The target is a helix-turn-helix transcriptional regulator from Deinococcus.

Target sequence: MSVKRRSSALSIQEVQYLERLGAHIRALRQAHELGLDELADRAGLHRTHLWKIEKGQLNAGAISYVRLASQLGVAPGELFPAFPLPPDQAQREPS

Starting binder: MSEEEEEEEEIEDKAFEKALEKLVKKKGGKKKSKKALRNEIEDEYDDEFEEEFEKLLEEYKKKKG

The two are predicted to dock like this:
């Protein structure tokens, strides 16, 4: 079955979650002083996929996140924030 | 089978690399290595890079149509 032919819409909570997950990955990458290409290559990912993951624009497969966690030196569970996001982390503050 | 997905990835990778090359040229020519410039663009010039990448991506998709 080809789910990609009919994309399912993500909820607002799910979009925010992916954004937080991606931001956490980016923060860890930057803390390790790794370039985008370097991390993507180490994790066996296309660099554009990693870039989208970090922006929360790609809901990647579980193995992608496992590989990222391995390269970032954390347990896979350390990548994933709580779901739904806690009110403090949901950033409901007005811009 | 996933030929359409591979084509999309190729287009994205091409646009990504081209945008990176443009920004490296724009910022390069000093004492920085290409690796340092790429890291800088990814971390400091994200908005400018994103704008260029999306512009090129749109252009490449239109040419493939």
């Amino acid at each position: 079955m080809s789910v990609k032919r009919r994309s399912s819409a993500l909820s607002i909570q799910e979009v925010q979650y992916l954004e937080r997950l991606g931001a956490h990955i980016r923060a860890l990458r930057q803390a390790h002083e790794l370039g985008l290409d370097e991390l993507a290559d180490r994790a066996g990912l296309h660099r554009t996929h990693l870039w989208k993951i970090e922006k929360g624009q790609l809901n990647a497969g579980a193995i992608s996140y496992v590989r990222l966690a391995s390269q970032l030196g954390v347990a896979p569970g350390e990548l994933f924030p709580a779901f739904p996001l806690p009110p403090d982390q949901a950033q409901r503050e007005p811009s | 089978m996933s030929e359409e997905e591979e084509e999309e990835e190729e287009i994205e990778d091409k646009a990504f690399e081209k945008a990176l090359e443009k920004l490296v040229k724009k910022k390069g020519g000093k004492k920085k290595s290409k690796k340092a410039l790429r890291n800088e663009i990814e971390d400091e010039y994200d908005d400018e890079f994103e704008e260029e990448f999306e512009k090129l991506l749109e252009e490449y998709k239109k040419k493939k149509g």

Nothing here is measured in an assay: every structure and every effect on binding is a model's prediction.

## Step 1: E12W, F16N, D46E

E12W and F16N alter the binder's first helix, and D46E its second. The starting design has no reliable placement on the target, so the old residues have no known partners. The sequence containing these swaps is predicted to bind more loosely. It also lacks a reliable placement, leaving no contacts to explain the decline.

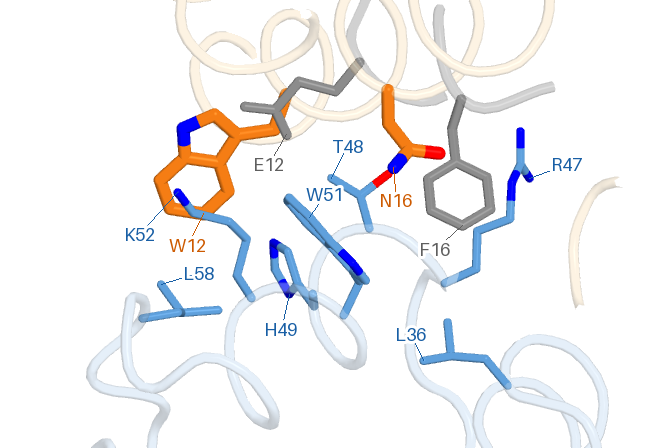
E12W and F16N near target R47, T48, W51 and K52, with old side chains gray, new ones orange and target residues blue. These views use one predicted model apiece and draw its polar contacts as dashes; some don't hold up in repeat predictions, and the text doesn't count them.

## Step 2: E12V, R38Y, E50V

Three charged binder residues, none with an assignable partner, give way to two valines and a tyrosine. Together the swaps weaken predicted binding. No defined interface emerges, and the starting design remains the incumbent.

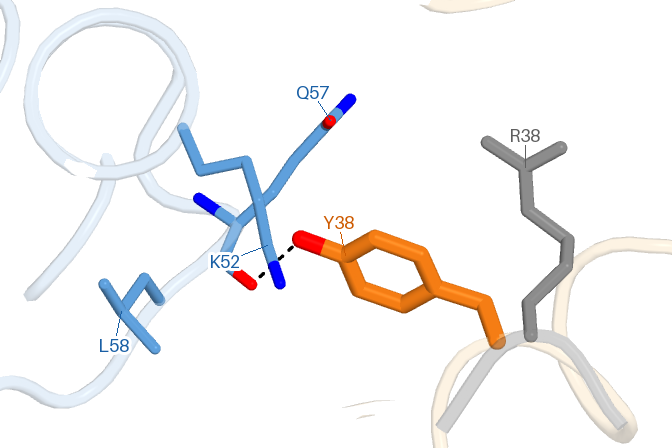
R38Y near target K52, Q57 and L58, with the old binder laid onto the new pose.

## Step 3: E50R, F53R

Arginines replace an acid and an aromatic residue in the second helix, again with no established contacts. With E50R and F53R in place, the model suggests that the binder holds the target less well. Its position stays uncertain, although added positive charge may be unwelcome on a target rich in arginine and lysine.

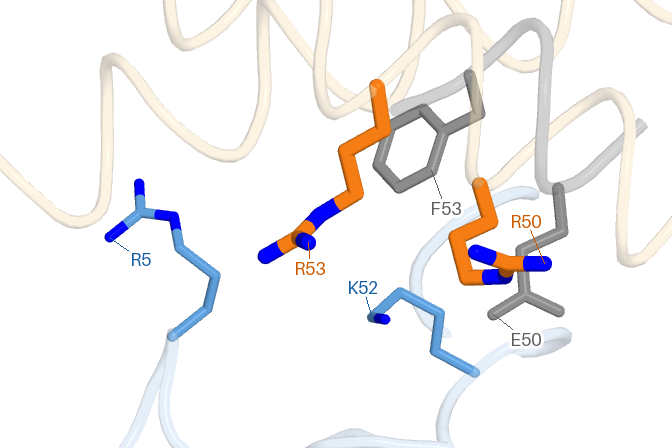
E50R and F53R near target R5 and K52, with the old binder laid onto the new pose.

## Step 4: D13M, E42V, F53Y

D13M and E42V replace an acid in each helix with a hydrophobic residue, while F53Y adds a hydroxyl to a ring. None of the old residues has a known partner. Given these swaps, predicted binding rises sharply, and all three are carried forward in a new incumbent.

The binder now settles into a defined position. M13 lies against target H46 and H49, and Y53 against target W51. V42 rests on target L36 and makes a backbone hydrogen bond to target R26. Nonpolar side chains probably suit the surfaces at 13 and 42 better than carboxylates, which are costly to strip of water, but no swap can be credited alone.

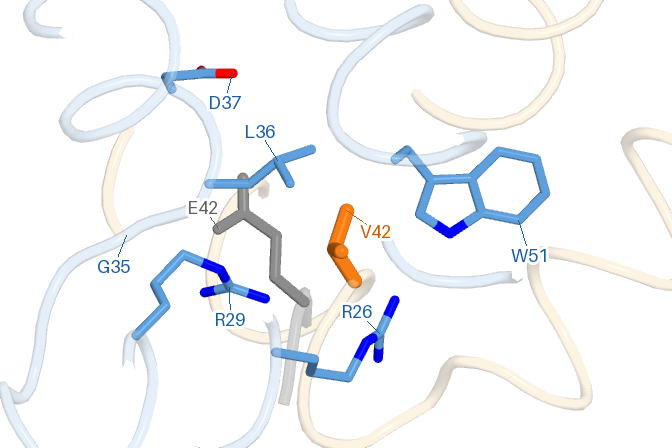
E42V among target R26, R29, L36, D37 and W51.

## Step 5: E50K, Y53F

Binder E50 lies against target W51, forms a salt bridge with K55 and hydrogen-bonds to Q57. Binder Y53 also rests on W51. E50K and Y53F leave a weaker binder in the prediction.

Both new residues still touch W51, but the polar links at 50 vanish. Binder F16 also loses target L36, and binder D46 its bridge to target R26. Placing a lysine beside target K55 is a likely cause, though the missing hydroxyl may contribute.

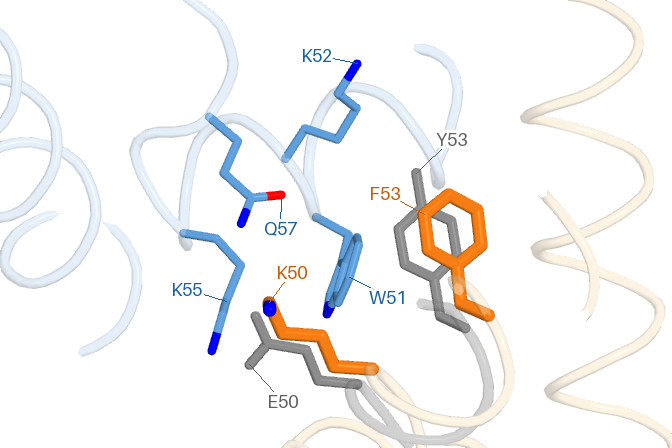
E50K and Y53F beside target W51, K52, K55 and Q57.

## Step 6: D43K, D46N, E50K

These swaps change three acids along the second helix. D43 pairs with target R29 and hydrogen-bonds to Q30; D46 pairs with target R26 and K55 and hydrogen-bonds to W51; E50 engages target W51, K55 and Q57. The combination seems to diminish predicted affinity greatly.

The model can no longer place the binder reliably. Neutralizing one acid and reversing two presumably turns attraction to this basic patch into repulsion.

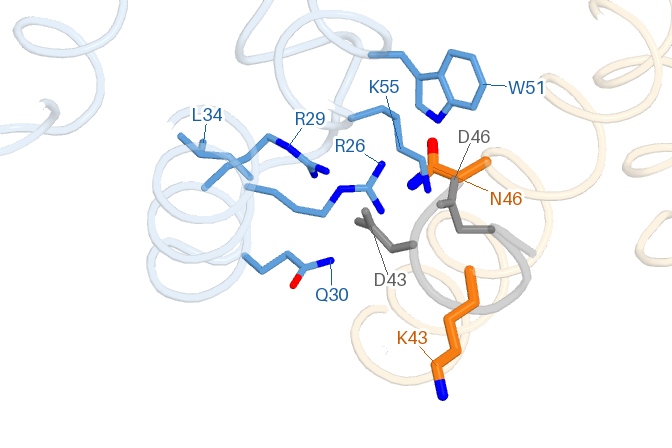
D46N and D43K near target R26, R29, Q30, W51 and K55, with the variant laid onto the earlier design's pose.

## Step 7: E8W, F49I

Binder E8 forms a salt bridge with target R5, and binder F49 sits against target W51. The sequence containing E8W and F49I is expected to bind more loosely.

W8 finds no lasting partner. I49 still meets W51, but neighboring binder E50 no longer does. The cost could come from the lost bridge or from a poorer fit of the β-branched isoleucine.

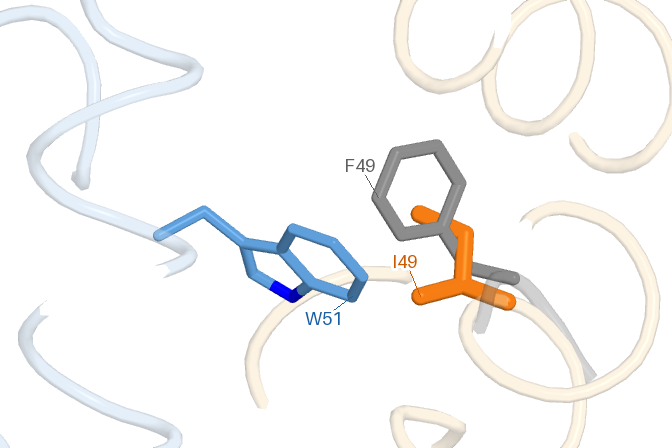
F49I beside target W51.

## Step 8: E12D, E17W, E50K

In the first helix, E12 both lies along target K52 and pairs with its charge, while E17 pairs with target R47. In the second, E50 engages target W51, K55 and Q57. E12D, E17W and E50K greatly weaken computed binding.

The shorter D12 keeps the bridge but loses the packing, W17 only grazes R47, and K50 retains just W51. Binder R38 also loses its bridge to target D37. The decline probably reflects several ion pairs failing together.

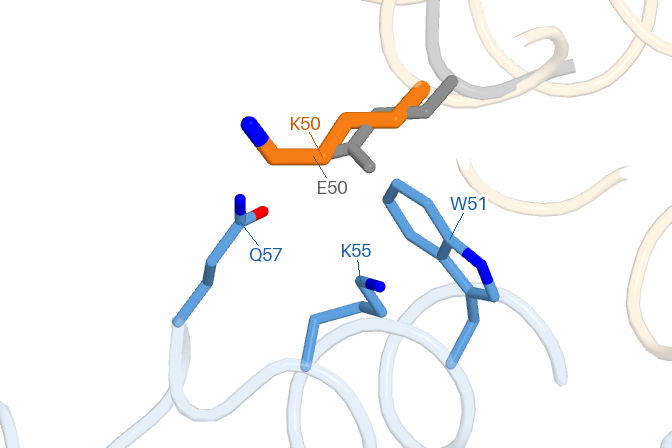
E50K beside target W51, K55 and Q57.

## Step 9: E5K, E12D, E17T

Binder E5 has no persistent partner, whereas E12 and E17 pair with target K52 and R47. With E5K, E12D and E17T in place, the binder plausibly binds much worse, according to the model.

Its placement becomes uncertain. Threonine cannot replace the charge of E17, and aspartate has less reach than E12. Both large declines involving E12D also remove E17, so their shares cannot be separated.

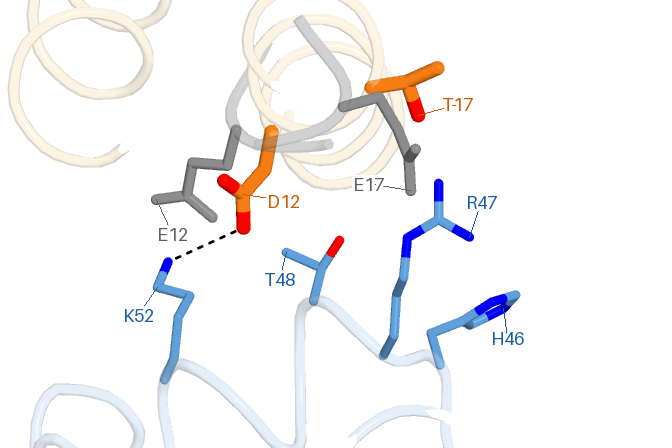
E12D and E17T near target H46, R47, T48 and K52.

## Step 10: D43A, F49L

Binder D43 links to target R29 and Q30, and binder F49 rests on target W51. Given D43A and F49L, predicted binding drops.

L49 preserves the contact with W51, and binder E50 gains packing against target K55. A43, however, only brushes Q30. A methyl group can supply neither a salt bridge nor a hydrogen bond, making D43A the likelier cause.

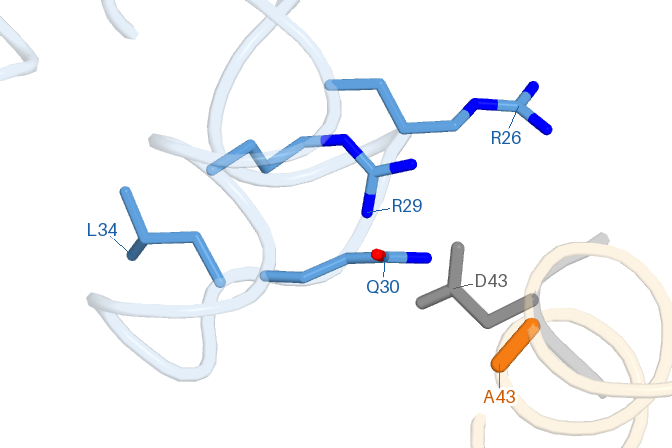
D43A near target R26, R29, Q30 and L34.

## Step 11: D43K, E54R

Both swaps turn a binder acid into a base. D43 is the partner of target R29 and Q30, while E54 only skims target Q57. D43K and E54R leave a far weaker binder by the model's estimate.

No dependable arrangement remains. Lysine at 43 would face the positive R29, and since E54 makes so little contact, that repulsion is the more plausible explanation.

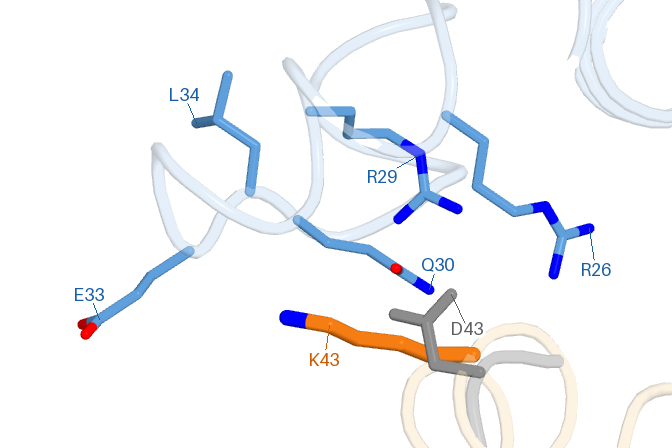
D43K near target R26, R29, Q30 and E33, with the variant laid onto the earlier design's pose.

## Step 12: F16Y, D43Y

Binder F16 nestles among target L36, R47, T48 and W51, and binder D43 holds target R29 and Q30. Tyrosine at both positions seems to diminish modelled affinity sharply.

The binder again loses its defined position. An extra hydroxyl may fit poorly in the enclosed site at 16, but Y43 also gives up the charge that pairs with R29, and either could be responsible.

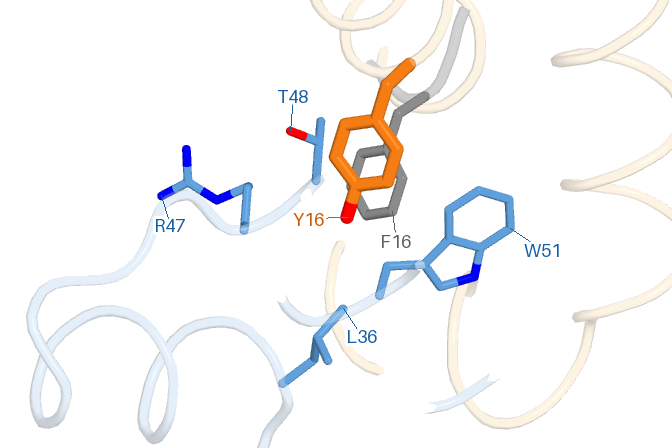
F16Y among target L36, R47, T48 and W51.

## Step 13: L20M, F49L

Binder L20 makes no sustained contact with the target, and binder F49 lies against target W51. The sequence containing L20M and F49L is predicted to bind more tightly, and it becomes the incumbent.

M20 likewise has no steady partner, and L49 keeps W51. Binder E50 gains packing on target K55, as in step 10, while binder F16 loses target L36. Leucine may let the second helix seat more comfortably, although an indirect effect of M20 cannot be excluded. The result also strengthens the case against D43A in step 10.

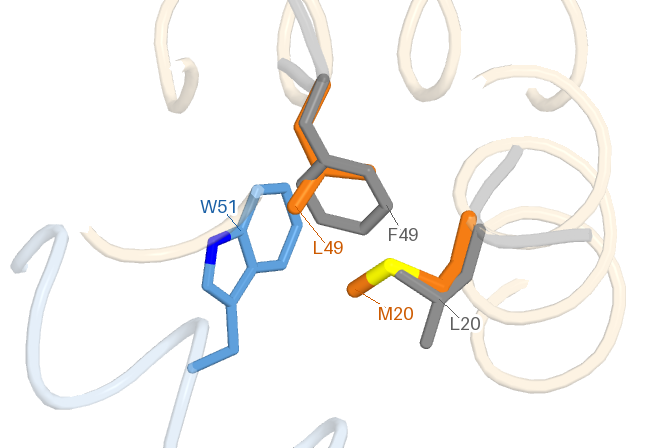
F49L and L20M, shown with target W51.

## Step 14: E54K, K61R

Binder E54 and K61 sit late in the second helix, and neither has a steady partner in the incumbent. E54K and K61R have essentially no effect on predicted binding, and are not kept.

The new side chains also make no lasting contact. Charge reversal appears tolerable outside the interface, which supports D43K as the main liability in step 11.

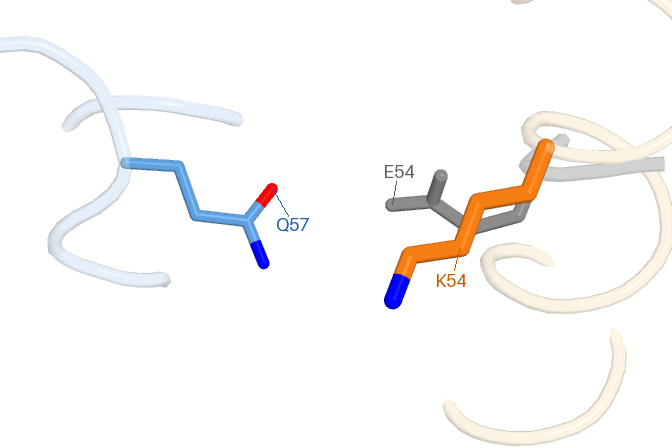
E54K near target Q57.

## Step 15: K14M, K64R

Neither binder K14, in the first helix, nor K64, at the end of the second, engages the target. With K14M and K64R in place, the binder is expected to bind about as well, and the incumbent stays.

Neither replacement finds a partner. Although M14 adjoins M13, each residue advances about 100 degrees around a helix, so it probably points away from the target.

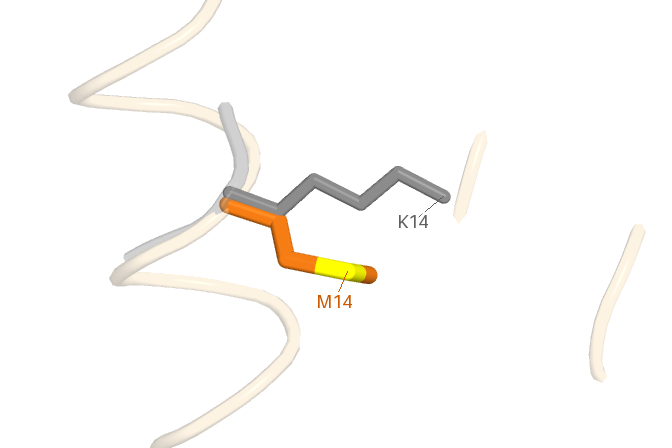
K14M, with no target residue close enough to be drawn.

## Step 16: E17K, L49Q

Binder E17 pairs with target R47, and binder L49 covers part of target W51. Given E17K and L49Q, computed binding drops steeply.

The complex no longer has a trustworthy arrangement. Lysine would repel R47, while glutamine would set a polar amide against the tryptophan ring. Each helix may therefore lose a support.

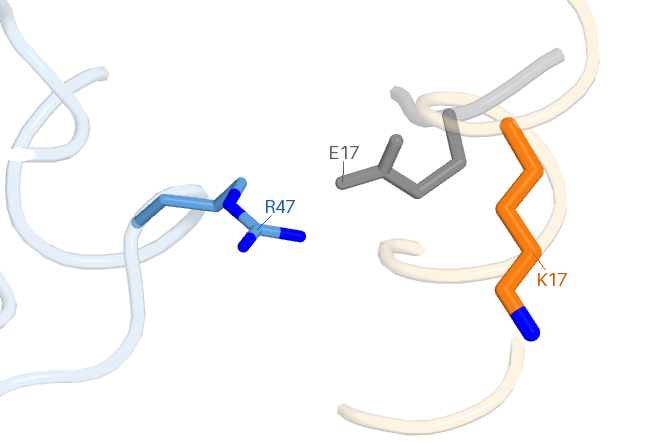
E17K near target R47, with the variant laid onto the earlier design's pose.

## Step 17: E9R, M13W, L49V

Binder E9 only grazes target H49, M13 spans target H46, T48 and H49, and L49 rests on target W51. E9R, M13W and L49V leave a weaker binder in the prediction.

R9 remains marginal, W13 keeps H46 and T48 but loses H49, and V49 still touches W51. A new backbone hydrogen bond from binder D43 to target R26 does not compensate. Rigid tryptophan may follow this surface less well than flexible methionine, and valine is smaller and less helix-friendly than leucine.

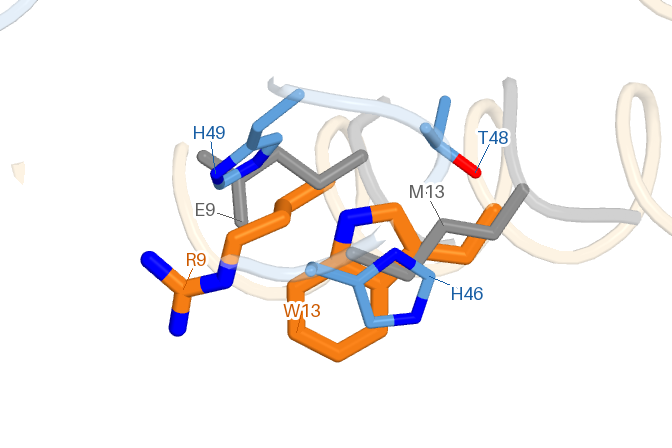
M13W and E9R near target H46, T48 and H49.

## What the target asks of a binder

The best design is the incumbent from step 13, carrying D13M, L20M, E42V, F49L and F53Y. It has a confidently modelled interface and is predicted to bind far better than the start.

Final binder: MSEEEEEEEEIEMKAFEKAMEKLVKKKGGKKKSKKALRNEIVDEYDDELEEEYEKLLEEYKKKKG

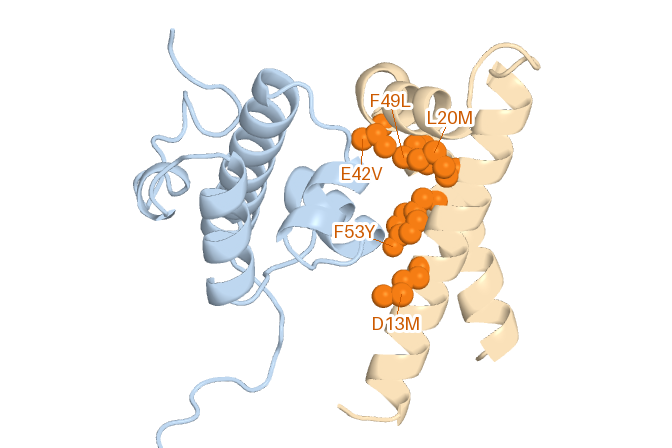
The whole final complex, with the target pale blue, the binder pale orange and side chains that differ from the start as orange spheres.

The predictions favor a hydrophobic center built from both binder helices. F16, L49 and Y53 gather around target W51, with F16 also touching R47 and T48. Flexible M13 covers target H46, T48 and H49, and compact V42 meets target L36.

Around this center, they favor acids facing the target's bases: binder E12 with K52, E17 with R47, D43 with R29, D46 with R26 and K55, and E50 with K55. The last three also hydrogen-bond to target Q30, W51 and Q57, respectively. Binder R38 supplies the opposite pairing, with target D37, though it lies close to the like-charged R47.

The predictions disfavor removing or reversing those acids, above all at 17, 43 and 50. Designs with tyrosine at 16, tryptophan at 13, or a polar or β-branched residue at 49 also fare worse, although each of these swaps comes with others. Binder positions 14, 54, 61 and 64 tolerate the swaps tried but offer no predicted gain.